Redesigning a minibinder for an ArsR family regulator

The binder covers a stretch of a bacterial ArsR family transcriptional regulator where a largely polar helical face meets two strands joined by a loop. The strands and loop offer both greasy and positively charged side chains. The binder has 72 residues in three helices.

Target sequence: MDKKNEIENQRSSFVAEAEILKTLGHPIRLKIIEVLISNKSCVKNIWETLGLPQATVSQHLVSLKNKGIVSCKRDGVMMCYQLSDKRIERIFNELKDYSNSSNNNHGAKADNSISLNLPK

Starting binder: QLELLRKLKKASENLQEEYNYLMREIEQFPDPEIREKAEDIVFDFYMYNMNKFSKVFEAFEDNDEDYEVLLQ

Modelled complex:
């Protein structure tokens, strides 16, 4: 009884982590993160850089801001964005590395560990 | 449900356009103290409402890939 409640409490404590991952799990939001990683200072007019509608990019930026992934400050009439935490950059890079490894992992070339089962 | 999403997306586009317009008008105002206060008010109003739109759009993203295409 106490053990079962402790296990469930530990699993339910991942809500914050899941919300961050869910927020990052969007192609446009990942493109925004890539732009912010490439620029160490605050970035303006991200929608122009991405070639996407301004309102669409603004919505994604607000979503990222609400989870504490990006921060926004006003520079006159312009909004300027940057990553709030360097760990997001590490997560992004690991996702890219994992994706590359999964696509290139066809057995014989990777190493001697071979999977006959399906990937993903 | 789809028609509501389209209306909300249009409303968010209108908010973005109004923000851009107001900020351009404020930039032309000669008194810098009034400009700063107006910018703060307009920015706060914009961010508050865009946050509300964002939460609704995220809910649609979670429920249907077809809605996600509409939110692109």
């Amino acid at each position: 009884m106490d053990k079962k409640n402790e296990i469930e409490n530990q699993r339910s404590s991942f809500v914050a982590e899941a919300e961050i991952l869910k927020t990052l799990g969007h192609p446009i939001r990942l493109k925004i993160i890539e732009v912010l990683i490439s620029n160490k200072s605050c970035v303006k007019n991200i929608w122009e850089t991405l070639g996407l509608p301004q309102a669409t990019v603004s919505q994604h930026l607000v979503s990222l801001k609400n989870k504490g992934i990006v921060s926004c400050k006003r520079d006159g009439v312009m909004m300027c964005y940057q990553l709030s935490d360097k760990r997001i950059e590490r997560i992004f890079n690991e996702l890219k590395d994992y994706s590359n490894s999964s696509n290139n992992n066809h057995g014989a070339k990777a190493d001697n560990s071979i999977s006959l089962n399906l990937p993903k | 449900q789809l028609e509501l999403l389209r209306k909300l997306k249009k409303a968010s586009e209108n908010l973005q356009e109004e923000y851009n317009y107001l900020m351009r008008e404020i930039e032309q105002f000669p008194d810098p103290e009034i400009r700063e206060k107006a910018e703060d008010i307009v920015f706060d109003f914009y961010m508050y409402n865009m946050n509300k739109f964002s939460k609704v759009f995220e809910a649609f993203e979670d429920n249907d890939e077809d809605y996600e295409v509409l939110l692109q």

All structures here are computed, as is every judgement of whether binding rises, falls or holds. Each variant is built on the best design so far and compared with it, and its substitutions are dropped unless said to be kept. Residues are the binder's unless marked as the target's.

1. Glu39, which forms a salt bridge with target Arg74, becomes Met, as does Leu71, which grazes target Thr56 and His60. How is binding predicted to respond? It improves, and both substitutions are kept. Met39 lies against target Arg74, Gly76 and Val77, Met71 meets target Gln59, and Tyr19 gains a hydrogen bond to the backbone of target Val77. Covering the loop may be worth more than the salt bridge, though either methionine could be responsible.

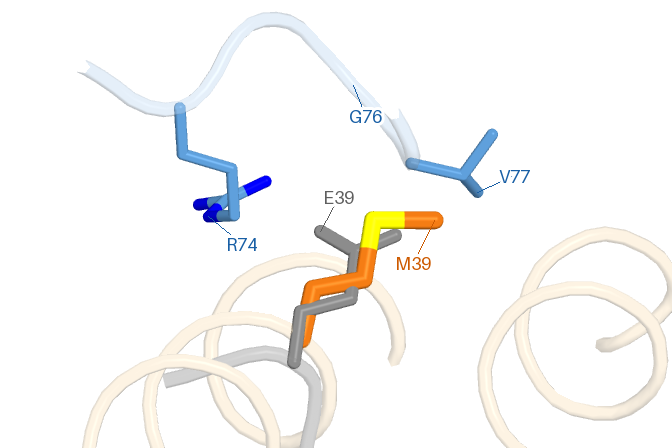
Glu39 to Met beside target Arg74, Gly76 and Val77, with the old side chain gray, the new one orange and target residues blue. Only one of the repeated predictions is pictured each time, with dashes for its possible hydrogen bonds; the text follows the consensus of the predictions, so the two can differ.

2. Met39 returns to Glu, and Glu27 goes to Lys; both old residues touch target Val77. Glu58, between target Lys67 and Glu19, goes to Phe, and Glu61, paired with target Arg29, to Asn. Is predicted binding tighter, looser or the same? Looser. Glu39 regains its salt bridge, but Lys27 leaves the target, Phe58 moves to target Lys22 and Thr23, and Asn61 makes only a hydrogen bond. Removing three acids near a basic surface may be the cost.

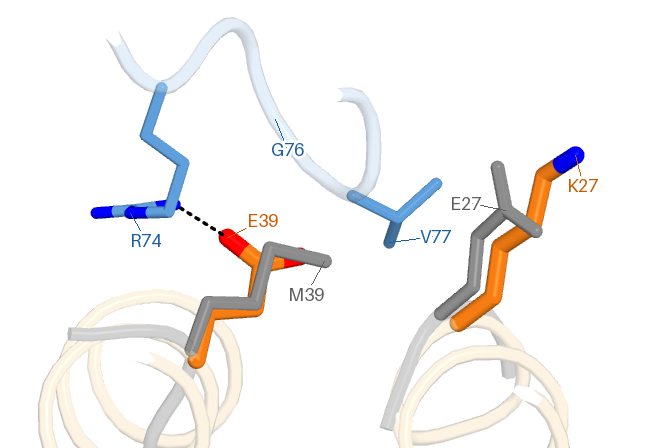
Met39 to Glu and Glu27 to Lys, with target Arg74, Gly76 and Val77.

3. Gain, loss or no change from Glu58 to Pro, at the salt bridge with target Lys67, and Gln72 to Glu, at a light contact with target Pro53 and Thr56? A predicted loss. Neither new residue holds a contact, and Asp62 loses its salt bridge with target Lys22. Proline lacks the backbone hydrogen a helix needs, so it may distort this part of the second helix.

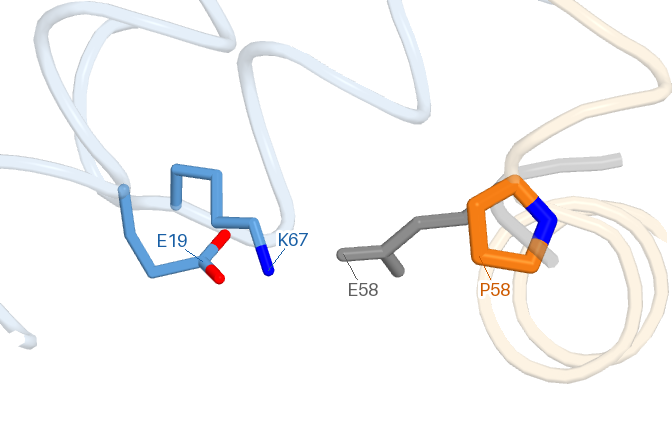
Glu58 to Pro, with target Glu19 and Lys67.

4. Asn20 and Tyr67 hydrogen-bond to target Gln54 and Arg29, Phe57 rests on target Gln59, and Asp62 pairs with target Lys22. What follows from Asn20 to Ser, Phe57 to Lys, Asp62 to Trp and Tyr67 to Glu? Predicted binding is greatly impaired. Lys57 hydrogen-bonds to target Gln59, but the other three disengage. The damage is probably spread over several lost polar links.

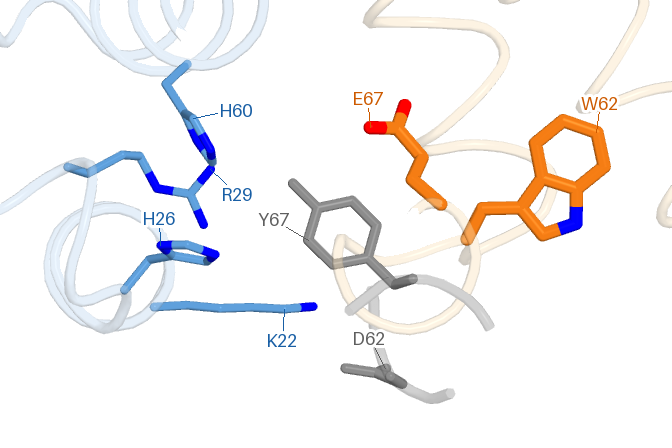
Tyr67 to Glu and Asp62 to Trp, with target Lys22, His26, Arg29 and His60.

5. Tyr19 bonds to the backbone of target Val77 and touches target Met79, Met23 also meets that valine, and Met71 contacts target Gln59. What is the verdict on Tyr19 to Leu, Met23 to Lys and Met71 to Val? Much looser, by prediction. Lys23 picks up a backbone bond to target Val77, but Leu19 and Val71 lose touch with the target. Both are probably too short, and leucine has no hydroxyl to offer.

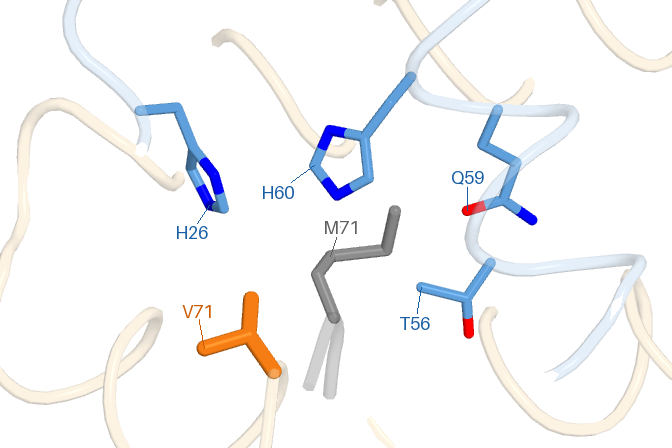
Met71 to Val, with target His26, Thr56, Gln59 and His60.

6. Glu13, against target Ala55, becomes Pro. Tyr19, at target Val77 and Met79, becomes Gln, and Glu58, paired with target Lys67, becomes Ser. Does the design gain or lose? The predicted loss is large. Pro13 keeps its contact but may strain the first helix, Gln19 only brushes target Met79, and Ser58 has no partner. A flexible amide seems a poor stand-in for the tyrosine ring, though its share of the loss is unknown.

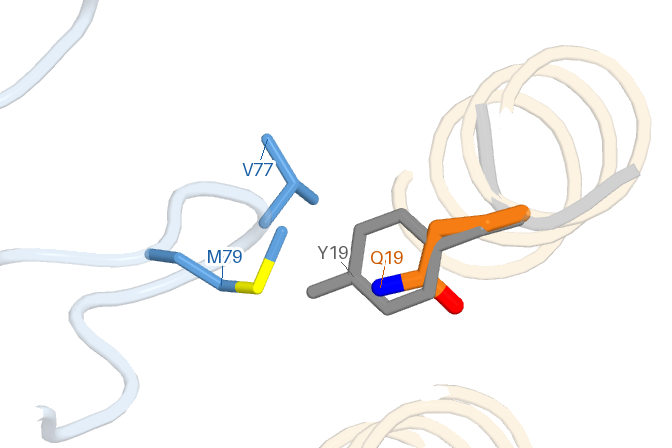
Tyr19 to Gln, with target Val77 and Met79.

7. How does binding fare with Asp40 to Trp and Tyr67 to Asn, where the old residues make a salt bridge to target Arg74 and a hydrogen bond to target Arg29? It is predicted to suffer. Trp40 lies against target Arg74, while Asn67 just reaches target His26. Met39 loses target Arg74 and Phe43 loses target Cys72, suggesting that the bulky ring disturbs its neighbours as well as removing a charge.

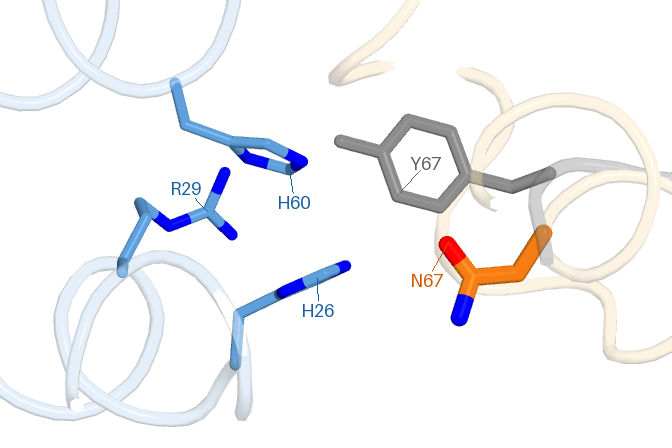
Tyr67 to Asn, with target His26, Arg29 and His60.

8. Glu13 touches target Ala55, and Gln16 lies against target Gln54 and Ala55 while hydrogen-bonding to target Ser58. Is binding tighter, looser or the same with Glu13 to Asp and Gln16 to Glu? About the same, by prediction, and the pair is not kept. Both preserve their contacts, and Glu16 adds a hydrogen bond to target Gln54. Such close chemical relatives apparently do much the same job.

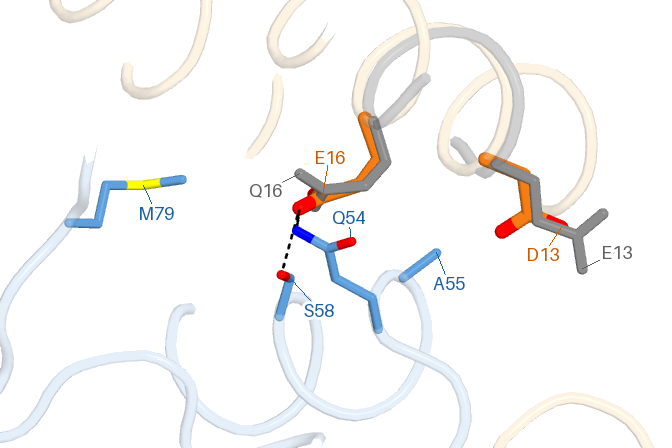
Gln16 to Glu and Glu13 to Asp, with target Gln54, Ala55, Ser58 and Met79.

9. Gln16, at target Gln54, Ala55 and Ser58, goes to His, and Asn51, bonded to target Asn66, to Val. Phe53, skimming target Gln59, goes to Ser, and Glu61, paired with target Arg29, to Phe. Gain, loss or no change? A large predicted loss. His16 and Val51 touch the target without their hydrogen bonds, Ser53 and Phe61 make no lasting contact, and Asn20 lets go of target Gln54. The polar helical face probably misses these partners.

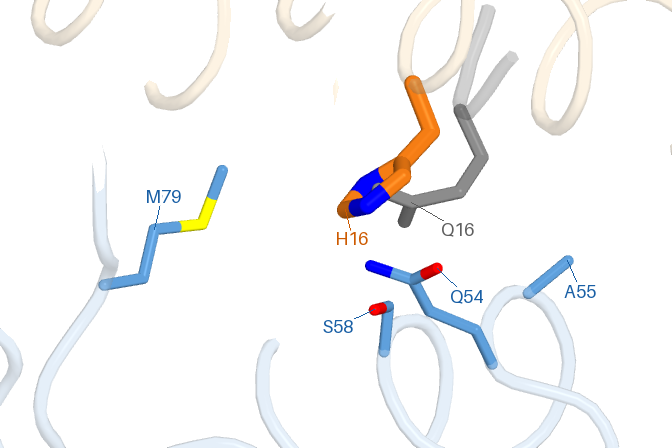
Gln16 to His, with target Gln54, Ala55, Ser58 and Met79.

10. Asn51 hydrogen-bonds to target Asn66, Leu70 has no regular partner, and Gln72 grazes target Pro53 and Thr56. What comes of Asn51 to Ser, Leu70 to Val and Gln72 to Asn? Predicted binding improves, and all three are kept. Ser51 bonds to target Asn66 twice over, including through backbone, Asn72 bonds to target His60, and Val70 stays clear. The shorter polar residues may fit better, evidently enough to offset Tyr67 losing its bond to target Arg29.

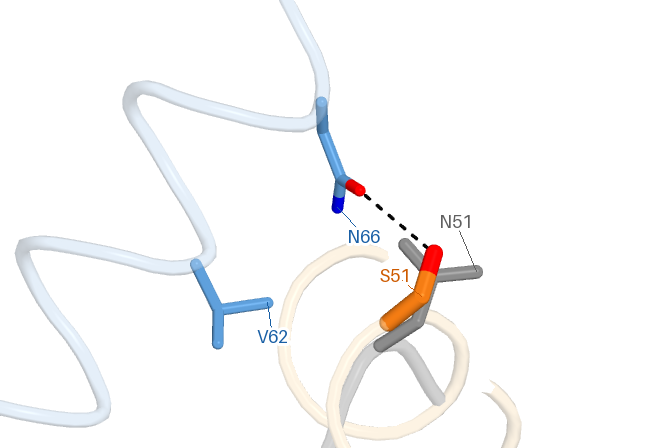
Asn51 to Ser, with target Val62 and Asn66.

11. Tyr46 bonds to target Ser58 and touches target Met79, Ser54 bonds to target Ser63 and Asn66, and Gln1 and Pro32 lie off the interface. What is the verdict on Tyr46 to Phe, Ser54 to Val, Gln1 to Met and Pro32 to Gly? Tighter, as modelled, and all four are kept. Phe46 stays on target Met79, now joined by Met47, and Val54 nestles among target Gln59, Val62 and Ser63. Met1 and Gly32 remain uninvolved. Nonpolar packing may outweigh the surrendered hydrogen bonds, though no substitution is tested alone.

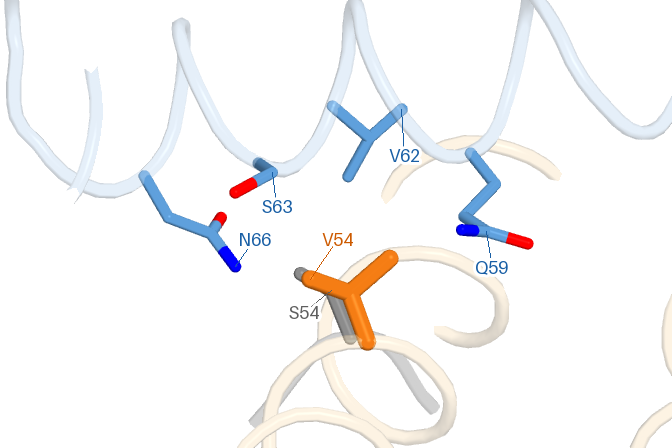
Ser54 to Val, with target Gln59, Val62, Ser63 and Asn66.

12. Phe43 spans target Cys72, Lys73, Arg74 and Met79, Glu13 touches target Ala55, and Asn20 bonds to target Gln54. Gain or loss from Phe43 to Ile, Glu13 to Asp and Asn20 to Ser? A large predicted loss. Ile43 reaches only target Arg74 and Met79, Asp13 and Ser20 make faint contact, and Tyr19 and Phe46 both leave target Met79. Since Asp13 was tolerated in variant 8, the smaller residues at 43 and 20 are the likelier causes.

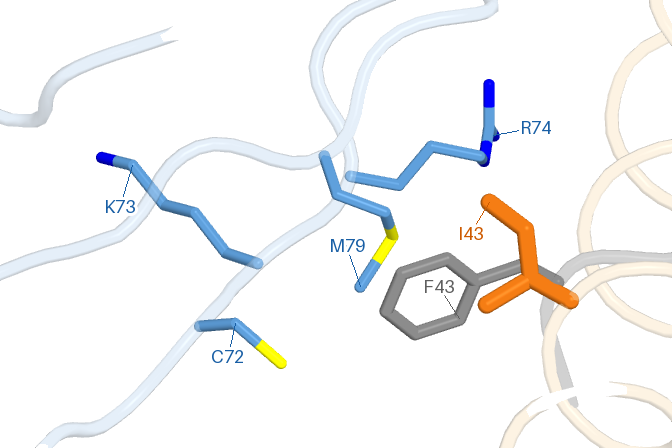
Phe43 to Ile, with target Cys72, Lys73, Arg74 and Met79.

13. How does binding respond when Glu13, against target Ala55, becomes Tyr, and Glu36, paired with target Arg74, becomes Trp? It is predicted to be badly impaired. The binder cannot be placed reliably on the target, so there are no new contacts to explain the result. Losing two acids, or adding two large rings, could be responsible.

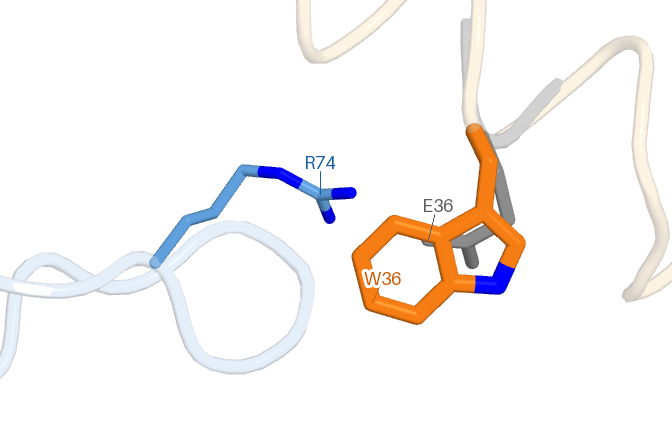
Glu36 to Trp, overlaid on the earlier design's pose, with target Arg74.

14. Glu36, Met39, Asp40 and Phe43 all meet target Arg74, the two acids through salt bridges. Tighter, looser or the same with Glu36 to Trp, Met39 to Tyr, Asp40 to Tyr and Phe43 to Val? Far looser, by prediction, again with no trustworthy binding position. The arginine probably needs its acidic partners, and three new rings may crowd it.

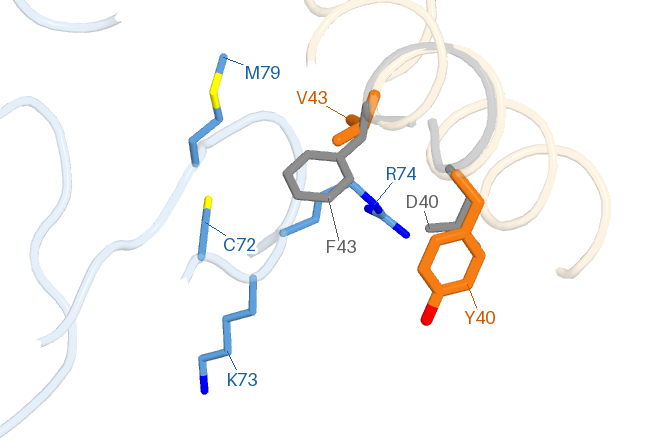
Phe43 to Val and Asp40 to Tyr, overlaid on the earlier design's pose, with target Cys72, Lys73, Arg74 and Met79.

15. Phe43 covers the target's strands, Phe46 rests on target Met79, and Met71 now only skims target Thr56 and Gln59. Is there a gain or a loss from Phe43 to Asn, Phe46 to Leu and Met71 to Trp? A large predicted loss. Trp71 makes broad contact with target Arg29, Gln59 and His60, but Asn43 covers less of the strands, and Leu46 and Tyr19 leave target Met79. New contacts near the binder's tail seem unable to replace the aromatic cluster.

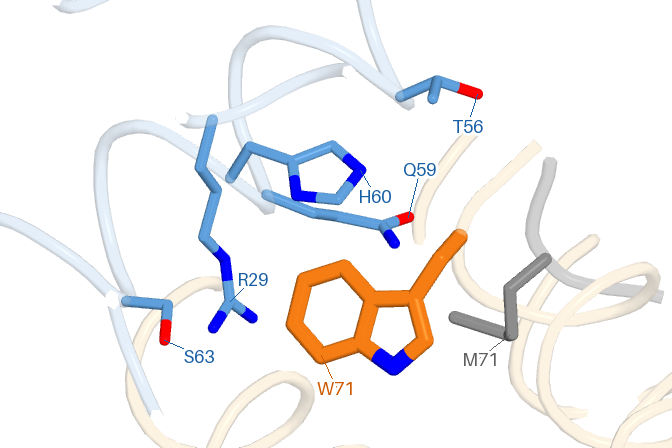
Met71 to Trp, with target Arg29, Thr56, Gln59, His60 and Ser63.

16. What happens when Asp40, paired with target Arg74, becomes Met, and Phe46, on target Met79, becomes Ile? Predicted binding is strongly impaired. Met40 scarcely reaches the arginine, while Ile46 still touches the methionine. As in variant 7, the missing salt bridge is a plausible cause, and a branched side chain may also fill the space less well than a ring.

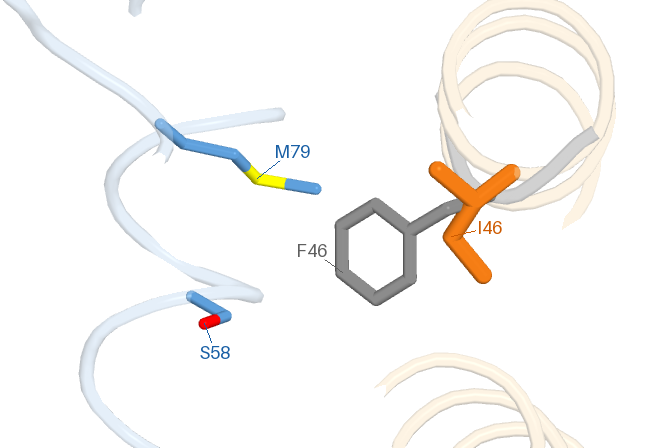
Phe46 to Ile, with target Ser58 and Met79.

17. Asn20 hydrogen-bonds to target Gln54, and Asp62 forms a salt bridge with target Lys22. What is the verdict on Asn20 to Met and Asp62 to Ser? Looser, as computed. Each new residue only brushes the old partner, and Met39 slips off target Val77. Methionine cannot reproduce the amide's bond and serine has no charge, so both may contribute.

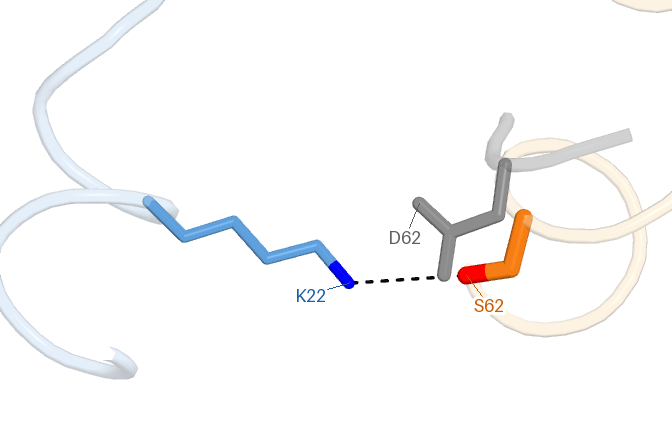
Asp62 to Ser, with target Lys22.

18. Asn20 bonds to target Gln54, Glu27 touches target Val77, and Met71 skims target Thr56 and Gln59. Gain, loss or no change if all three become Ser, while Phe46, on target Met79, becomes Leu? A large predicted loss. Leu46 keeps its contact, but the serines make little or none. Gln16 loses its packing and Tyr19 its backbone bond, suggesting that the first helix is less firmly seated.

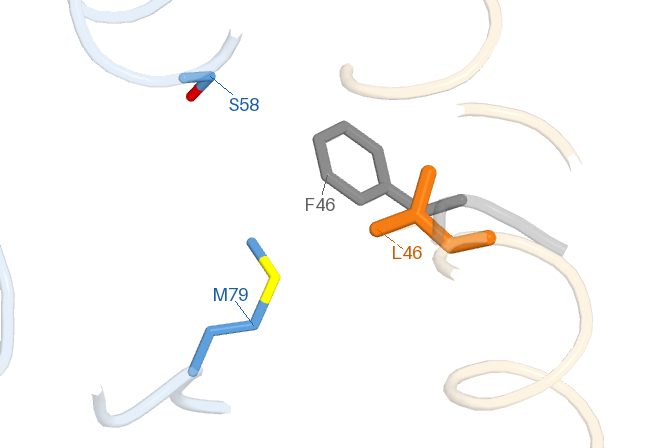
Phe46 to Leu, with target Ser58 and Met79.

The best design overall is variant 11, which carries the substitutions of variants 1, 10 and 11. It is predicted to bind far better than the starting design, with a confidently modelled interface.

Final binder: MLELLRKLKKASENLQEEYNYLMREIEQFPDGEIREKAMDIVFDFFMYNMSKFVKVFEAFEDNDEDYEVVMN

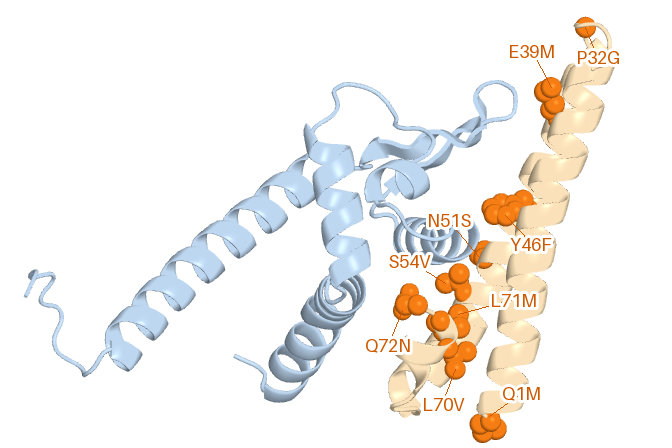
The final complex, with the target pale blue, the binder pale orange and side chains that differ from the start as orange spheres.

The predictions favor a nonpolar cover over the target's strands and loop: aromatic rings at binder positions 19, 43 and 46 around target Met79, with methionines at 23, 39 and 47 alongside. Tyr19 also offers its hydroxyl to the loop backbone. At the edges they favor acids, with Glu36 and Asp40 for target Arg74, Glu58 for target Lys67 and Asp62 for target Lys22.

On the helical face, the favored designs have Gln or Glu at 16, Asn at 20, small polar residues at 51 and 72, and a compact nonpolar Val54 against target Val62. The predictions argue against shrinking those three rings, replacing the acids with bulky or neutral residues, and putting proline in the contact helices. Because the substitutions came in groups, these patterns are firmer than the case for any single position.